# Fitting a minibinder to a winged helix-turn-helix regulator

A cysteine sits on a helix of our target, about a turn away from a pair of arginines. The target is a bacterial winged helix-turn-helix transcriptional regulator, and its partner is a 71-residue minibinder.

Target sequence: MRQVLTIAKAIGDESRARALLALRSGELCLCQIIDLLELSPSTVSKHMDVLQQAGLVERRKEGRWHYFRLANHQAAPVVRRAIKWVLESLQDEPVVIGDAKKLCCVRRKDPRELSVCYKG

Starting binder: GNEEDEELEIYQYLVNEIEIKFIAEEIIKEVGVNASEKEIRKDLRKVYPDLSERLFDALLERVLKKIRERR

Backbone model:
């Protein structure tokens, strides 16, 4: 019961749903997600923490850069079904389509050119 | 195994045709509509460095089809 409720709460936010959709075609670094969502770095970092705690995304660290990807085939079946459900249900939403267009440009940017990624 | 690859393939094939269109448009801007398949593959891999060869080839095939339609 708790795992399902944690997942439901995690996907019950527009920004978190947009982040999940953005990850369907591959991993993104935190700064690319920030650039896409146009929210503060602290807000986006918190959103990604919520998704990770629910098991919906995985984080890896390469130097000072944090990368996120959708949970893979090794995730629990309930997690994999939730991801599939969110992606299929929201793929045609106008904001998701707009994100997909912007993301093609965002993925080509050098992370250093994304000003929000300059962390001392 | 095959279950791992099929699961990832399912998630990647949820990328709809509107996204394929946007990806193709960006590649055309970078390398031209008449670019070789080798040039297109190189540019696409630069954007999606983390995809497995199987998922990447599936994406590339859809992108190539879209670019050819624009010629």
């Amino acid at each position: 019961m708790r795992q399902v409720l944690t997942i439901a709460k995690a996907i019950g936010d527009e920004s978190r749903a947009r982040a999940l959709l953005a990850l369907r075609s591959g991993e993104l670094c935190l700064c690319q997600i920030i650039d896409l969502l146009e929210l503060s770095p602290s807000t986006v970092s918190k959103h990604m923490d919520v998704l990770q705690q629910a098991g919906l995304v995985e984080r890896r660290k390469e130097g000072r850069w944090h990368y996120f990807r959708l949970a893979n085939h090794q995730a629990a079946p309930v997690v994999r079904r939730a991801i599939k459900w969110v992606l299929e249900s929201l793929q045609d939403e106008p904001v998701v389509i707009g994100d997909a267009k912007k993301l093609c440009c965002v993925r080509r940017k050098d992370p250093r050119e994304l000003s929000v990624c300059y962390k001392g | 195994g095959n279950e791992e690859d099929e699961e990832l393939e399912i998630y990647q094939y949820l990328v709809n045709e509107i996204e394929i269109k946007f990806i193709a448009e960006e590649i055309i801007k970078e390398v031209g509509v008449n670019a070789s398949e080798k040039e297109i593959r190189k540019d696409l891999r630069k954007v999606y460095p983390d995809l497995s060869e199987r998922l990447f080839d599936a994406l590339l095939e859809r992108v190539l089809k879209k670019i050819r339609e624009r010629r």

Each step mutates the baseline, meaning the best binder so far. Every structure, and every gain, loss or tie, is a computational estimate rather than a measurement.

## Step 1

Problem: What happens to binding with arginine in place of Glu7 and phenylalanine in place of Tyr48?

Solution: Binding is predicted to deteriorate. In the baseline, Glu7 on the first helix grazes target His73, while loop residue Tyr48 rests against target Ser25 and Arg107. The variant cannot be placed reliably, and the two mutations' effects are not separable here.

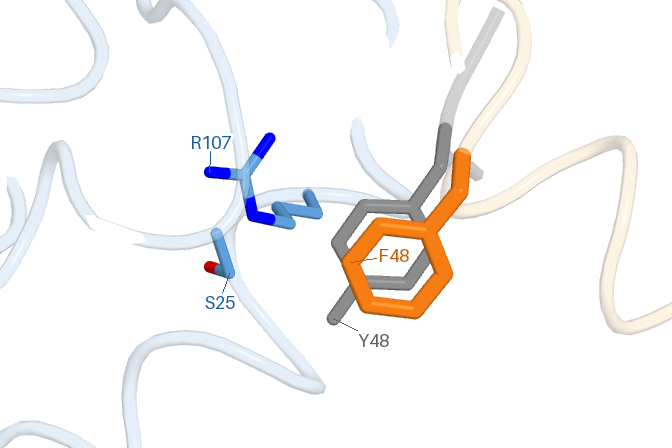
Phenylalanine in place of Tyr48 near target Ser25 and Arg107, with the old side chain gray, the new orange and target residues blue. Only one of the repeated predictions is pictured each time, with dashes for its possible hydrogen bonds; the description keeps to bonds found in a majority of the models.

## Step 2

Problem: What does leucine in place of Gln12 do to affinity?

Solution: Nothing meaningful; predicted affinity holds steady. Neither side chain keeps a contact with the target from this first-helix position, which probably explains the tie. Binder Phe22 additionally meets target Cys104, but the baseline stays.

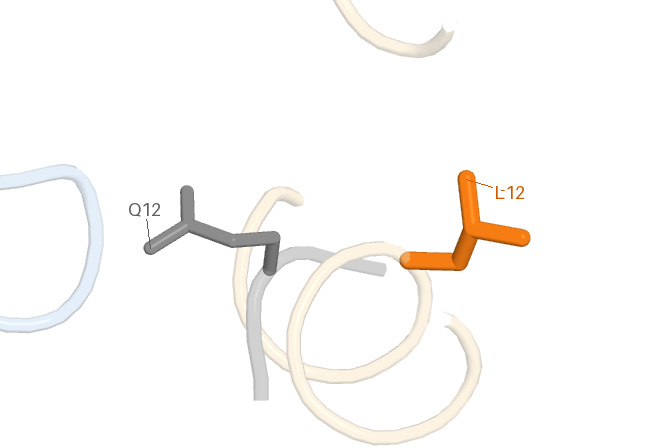
Leucine in place of Gln12, with the old binder overlaid on the new pose and no target residue nearby.

## Step 3

Problem: Can a variant with phenylalanine in place of Gln12 and serine in place of Glu19 out-bind the baseline?

Solution: No, it is predicted to fall short. Gln12 has no lasting target partner, but Glu19, on the second helix, forms a salt bridge with target Arg24. No dependable complex emerges. Losing that charge pair is a plausible cause, though neither mutation is tested alone.

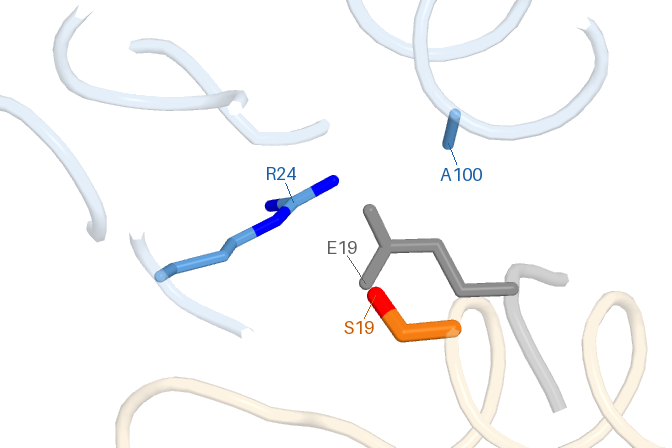
Serine in place of Glu19, with target Arg24 and Ala100.

## Step 4

Problem: Can you say what arginine in place of Glu19 and isoleucine in place of Glu30 do to the interaction?

Solution: They are expected to loosen it. Glu19 pairs with target Arg24 and Glu30 lies against target Arg108; the variant's placement is uncertain. Removing two acids and adding a positive charge probably suits this arginine-rich surface poorly.

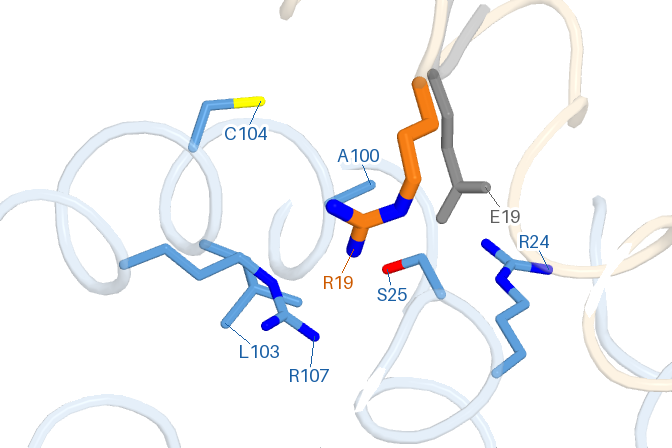
Arginine in place of Glu19, overlaid on the baseline pose near target Arg24, Ser25 and Arg107.

## Step 5

Problem: Where does aspartate in place of Phe22 land relative to the baseline?

Solution: Below it in predicted binding. From the second helix, Phe22 covers target Ile97, Ala100 and Lys101. Aspartate yields no trustworthy pose, perhaps because burying a charge against this largely nonpolar patch is costly.

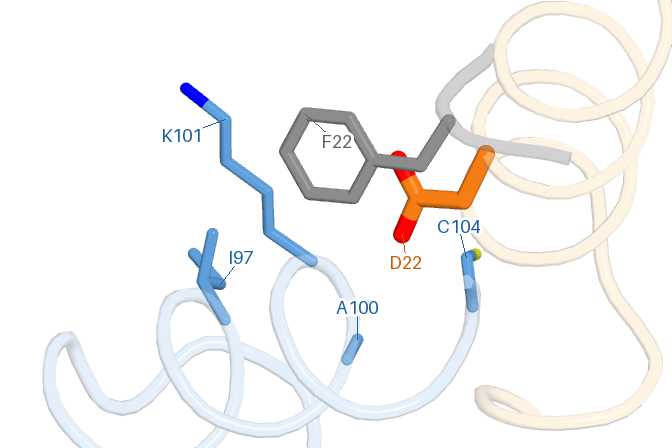
Aspartate in place of Phe22, overlaid on the baseline pose near target Ile97, Ala100 and Lys101.

## Step 6

Problem: What happens to binding with isoleucine in place of Phe22?

Solution: Predicted binding stays level. Isoleucine touches the same three target residues, suggesting that hydrophobic bulk suffices without a ring. Elsewhere, binder Ile18 trades target Ile97 for Gln91, binder Ile10 reaches target His73, and binder Tyr48 hydrogen-bonds to target Ser25. The baseline keeps Phe22.

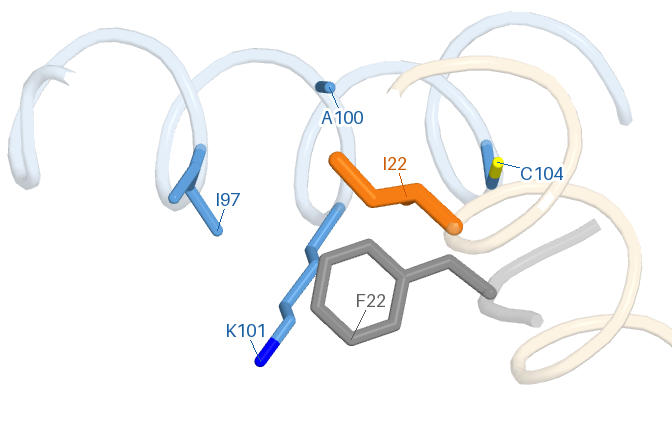
Isoleucine in place of Phe22, with target Ile97, Ala100 and Lys101.

## Step 7

Problem: Can a variant with tyrosine in place of Val47 and phenylalanine in place of Tyr48 out-bind the baseline?

Solution: No, its modelled binding is weaker. Val47, on the third helix, nestles against target Arg107 and Arg108, beside Tyr48. The variant finds no convincing fit; either added bulk or the missing hydroxyl at position 48 could be responsible.

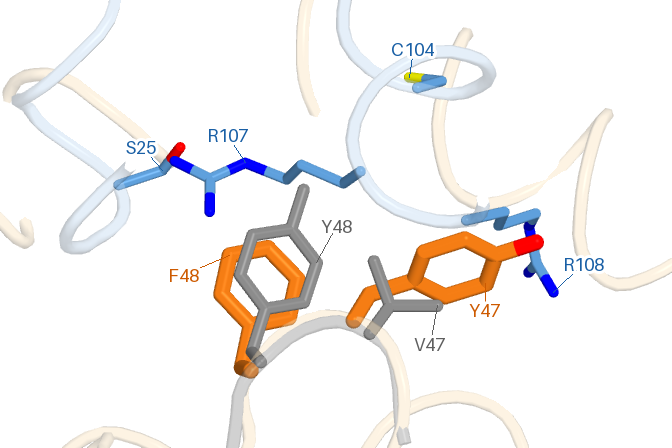
Tyrosine in place of Val47 and phenylalanine in place of Tyr48, overlaid on the baseline pose near target Ser25, Arg107 and Arg108.

## Step 8

Problem: What do tryptophan in place of Glu7 and glutamate in place of Val47 do to the interaction?

Solution: They loosen the computed interaction. Glu7 only brushes target His73, whereas Val47 leans on target Arg107 and Arg108. An acid might seem suited to arginines, but their stems also offer nonpolar packing. With two mutations and no reliable geometry, the cause stays open.

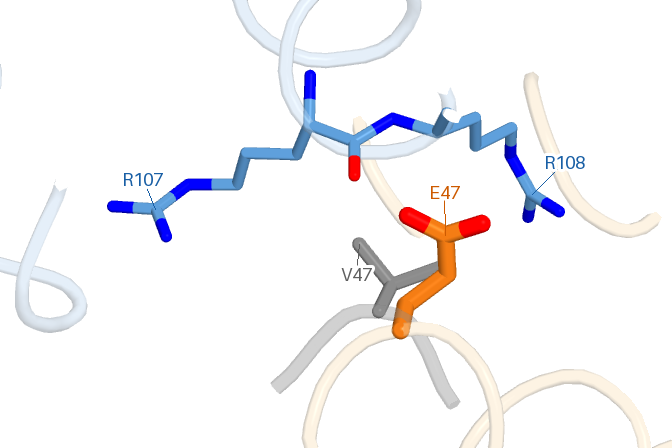
Glutamate in place of Val47, overlaid on the baseline pose near target Arg107 and Arg108.

## Step 9

Problem: Where does phenylalanine in place of Tyr48 land on its own?

Solution: Below the baseline, by prediction. Tyr48 sits against target Ser25 and Arg107, and removing only its hydroxyl leaves the complex unresolved. The hydrogen bond to target Ser25 seen in step 6 suggests a reason. This mutation may also account for steps 1 and 7.

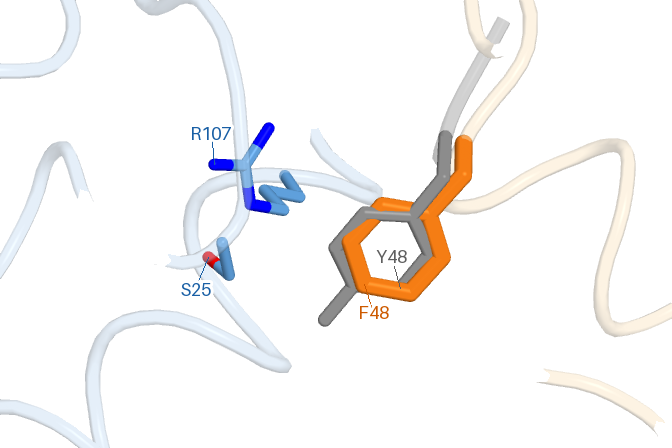
Phenylalanine in place of Tyr48, with target Ser25 and Arg107.

## Step 10

Problem: What happens to binding with serine in place of Glu26?

Solution: Binding is predicted to improve greatly. Both side chains touch target Cys104 from the second helix, but serine also hydrogen-bonds to target Arg108. Binder Ile10 gains contact with target His73, and binder Tyr48 a hydrogen bond to target Ser25. A smaller side chain may let the whole binder seat better. Ser26 joins the baseline.

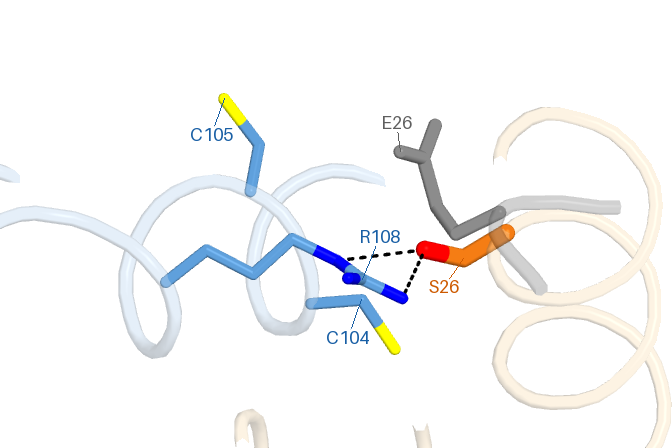
Serine in place of Glu26, with target Cys104, Cys105 and Arg108.

## Step 11

Problem: What do serine in place of Glu6 and glutamine in place of Ser26 do to affinity?

Solution: They lower predicted affinity sharply. Glu6 lies against target His73, and Ser26 engages target Cys104 and Arg108; the variant has no clear binding position. Glutamine restores glutamate's length and may crowd the site, although the mutation at position 6 could contribute.

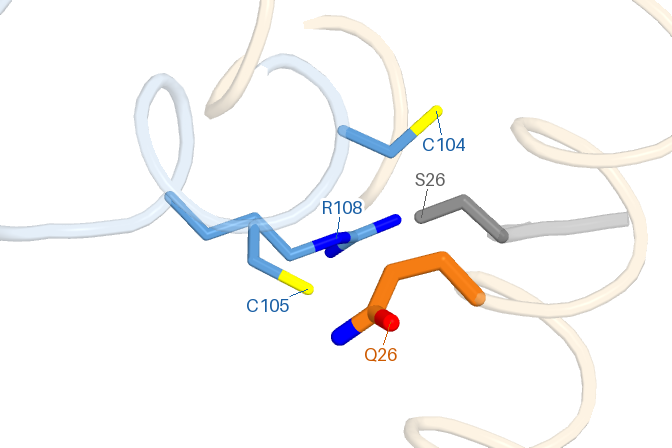
Glutamine in place of Ser26, with target Cys104, Cys105 and Arg108.

## Step 12

Problem: Can a variant with tryptophan in place of Glu30 out-bind the baseline?

Solution: No, it is expected to fall far short. Glu30, on the second helix, lies alongside target Arg108, and tryptophan gives no credible pose. The large neutral ring may obstruct the arginine while giving up a favorable charge.

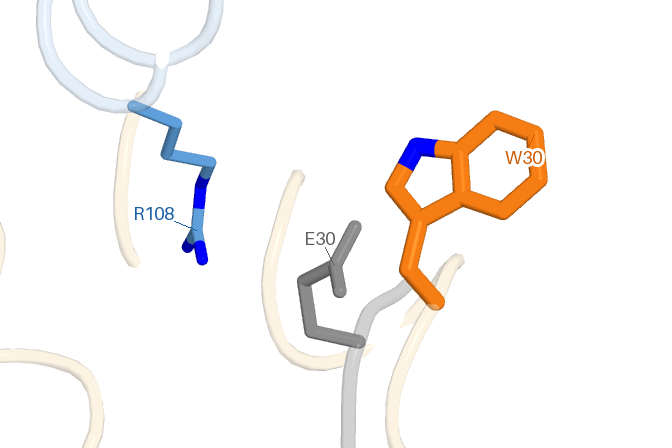
Tryptophan in place of Glu30, overlaid on the baseline pose near target Arg108.

## Step 13

Problem: Can you say what leucine in place of Val47 does to the interaction?

Solution: Nothing notable; the modelled interaction holds. Leucine preserves the packing against target Arg107 and Arg108, and binder Ser26 adds a backbone hydrogen bond to the latter. There seems to be room for another carbon, but the baseline retains valine.

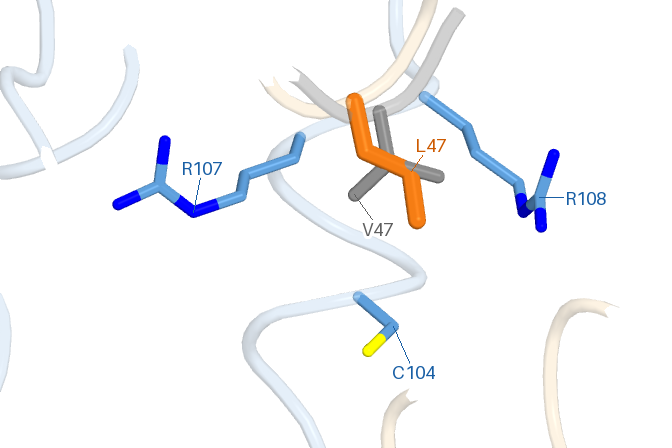
Leucine in place of Val47, with target Cys104, Arg107 and Arg108.

## Step 14

Problem: Where does tyrosine in place of Ser26 land relative to the baseline?

Solution: Far below it in predicted binding. Serine fits against target Cys104 while hydrogen-bonding to target Arg108; tyrosine leaves the pose in doubt. Both carry a hydroxyl, so size is the likelier issue, consistent with glutamate and glutamine here.

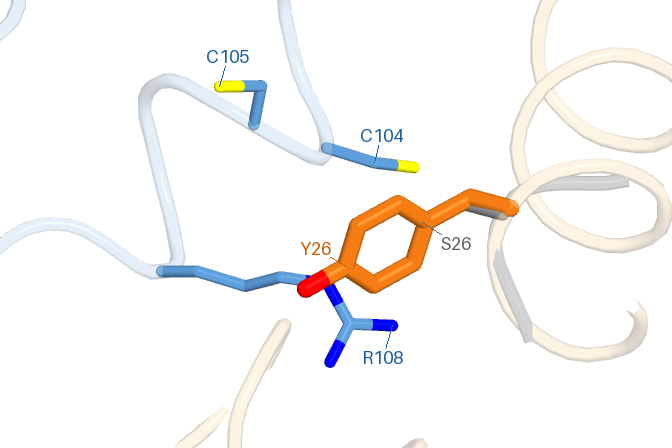
Tyrosine in place of Ser26, overlaid on the baseline pose near target Cys104 and Arg108.

## Step 15

Problem: What happens to binding with asparagine in place of Asp50?

Solution: Predicted binding improves. Loop residue Asp50 forms a salt bridge with target Arg60 but sits near the negative charge of target Glu27. Neutral asparagine gives up the bridge and hydrogen-bonds to that glutamate. Turning repulsion into a bond apparently outweighs the loss, and Asn50 is carried forward.

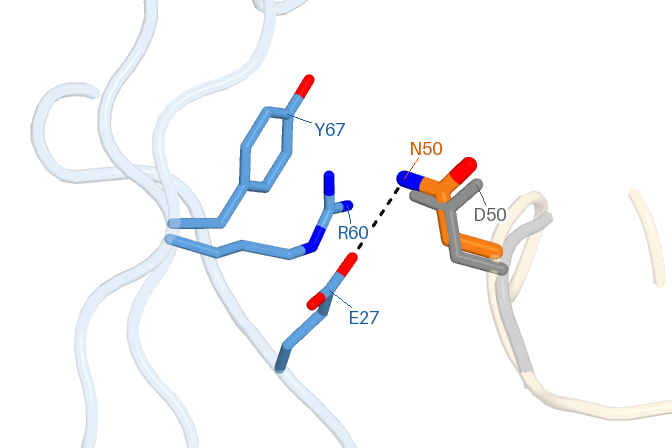
Asparagine in place of Asp50, with target Glu27, Arg60 and Tyr67.

## Step 16

Problem: What does glutamine in place of Asp43 do to affinity?

Solution: It lowers computed affinity greatly. Asp43, on the third helix, makes a salt bridge with target Arg108, and the variant cannot be positioned with confidence. Again an amide replaces an acid, but here it probably sacrifices attraction without a compensating gain.

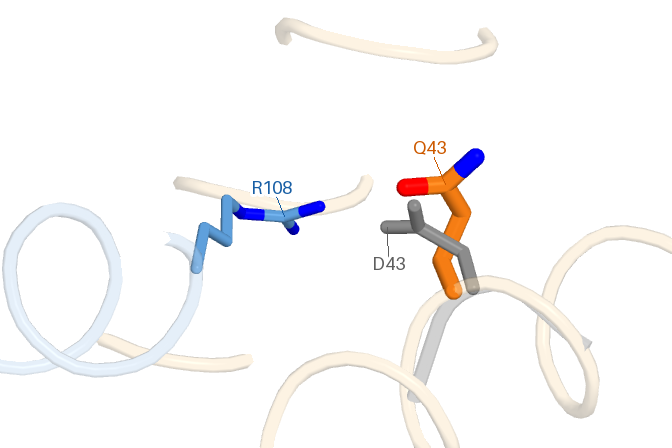
Glutamine in place of Asp43, overlaid on the baseline pose near target Arg108.

## Step 17

Problem: Can a variant with methionine in place of Val47 out-bind the baseline?

Solution: No, the prediction is a tie. Valine now touches target Cys104, Arg107 and Arg108; methionine keeps the first and last. Binder Glu19 loses a hydrogen bond to target Ser25, and binder Ile23 its contact with target Cys104, at no evident cost. Valine stays.

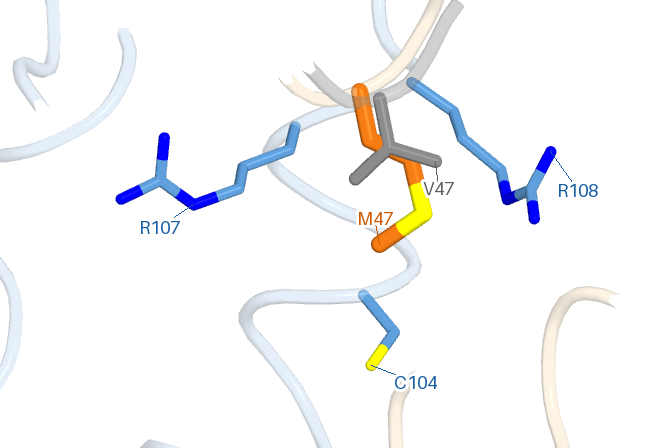
Methionine in place of Val47, with target Cys104, Arg107 and Arg108.

## Step 18

Problem: What do phenylalanine in place of Ile10 and threonine in place of Asn16 do to the interaction?

Solution: They tighten the predicted interaction. On the first helix, Ile10 touches target His73, whereas phenylalanine reaches target Asn72, Arg80 and Lys84. In the following loop, Asn16 hydrogen-bonds to target Gln91, while threonine only skims the surface.

Binder Tyr13 takes over from binder Leu14 against target Leu87, and binder Glu3 gains a backbone hydrogen bond to target His73. The ring's broader packing may help, but neither mutation is isolated. Both enter the baseline.

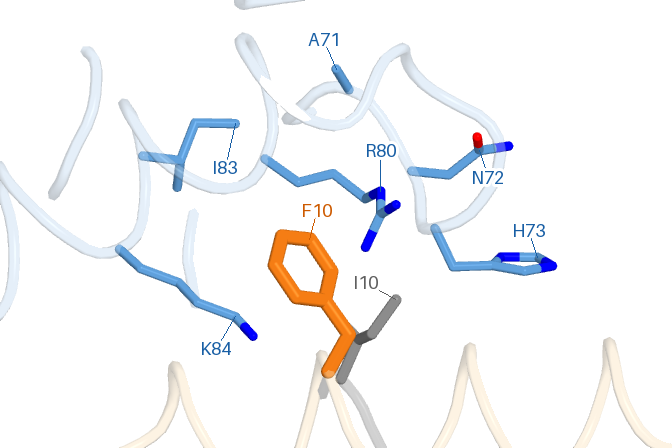
Phenylalanine in place of Ile10, with target Asn72, His73, Arg80 and Lys84.

## Step 19

Problem: Where does a variant with glutamate in place of Phe10 and histidine in place of Tyr11 land?

Solution: Far below the baseline in expected binding. Glutamate hydrogen-bonds to the backbone of target His73 but abandons the ring's packing. Histidine keeps tyrosine's hydrogen bond to the backbone of target Ser25 without resting against that residue. Binder Tyr13 also leaves target Leu87. Lost packing is a plausible cause, though each mutation's share is unknown.

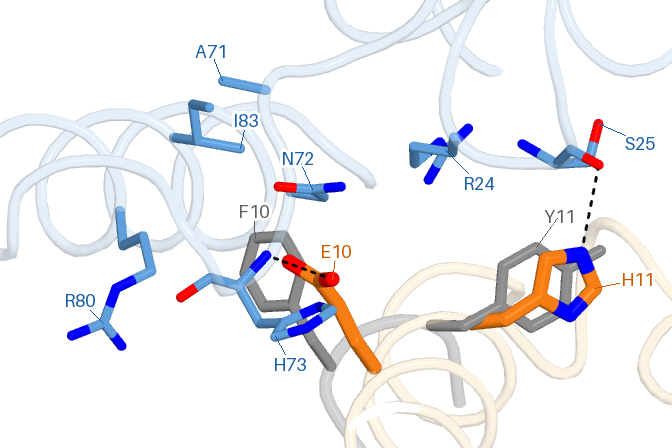
Glutamate in place of Phe10 and histidine in place of Tyr11, with target Ser25, Asn72, His73 and Arg80.

## What the target wants

The best design overall comes from step 18. It carries Phe10, Thr16, Ser26 and Asn50, and is predicted to bind far better than the start.

Final binder: GNEEDEELEFYQYLVTEIEIKFIAESIIKEVGVNASEKEIRKDLRKVYPNLSERLFDALLERVLKKIRERR

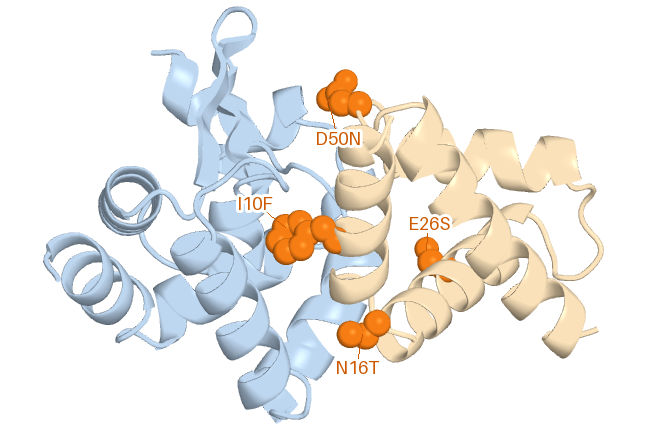
The final complex, with the target pale blue, the binder pale orange and side chains differing from the start as orange spheres.

Around target Cys104 and Arg108, the predictions favor a small hydrogen-bonding serine at binder position 26, supported by acids at 30 and 43. They accept valine, leucine or methionine at binder position 47, and hydrophobic phenylalanine or isoleucine at 22. In the binder's loop, they favor tyrosine at 48, with its hydroxyl available to target Ser25, and a neutral amide at 50 facing target Glu27.

Evidence from paired mutations, which is less certain, favors phenylalanine at binder position 10 together with threonine at 16, tyrosine at 11, and an acid at 19 opposite target Arg24.

The predictions argue against bulk at binder positions 26 and 30, an acid at 22 or 50, and removing the hydroxyl at 48 or the charge at 43. Although this surface is rich in arginine, each acid on the binder has to be judged by its own neighbors and the room available.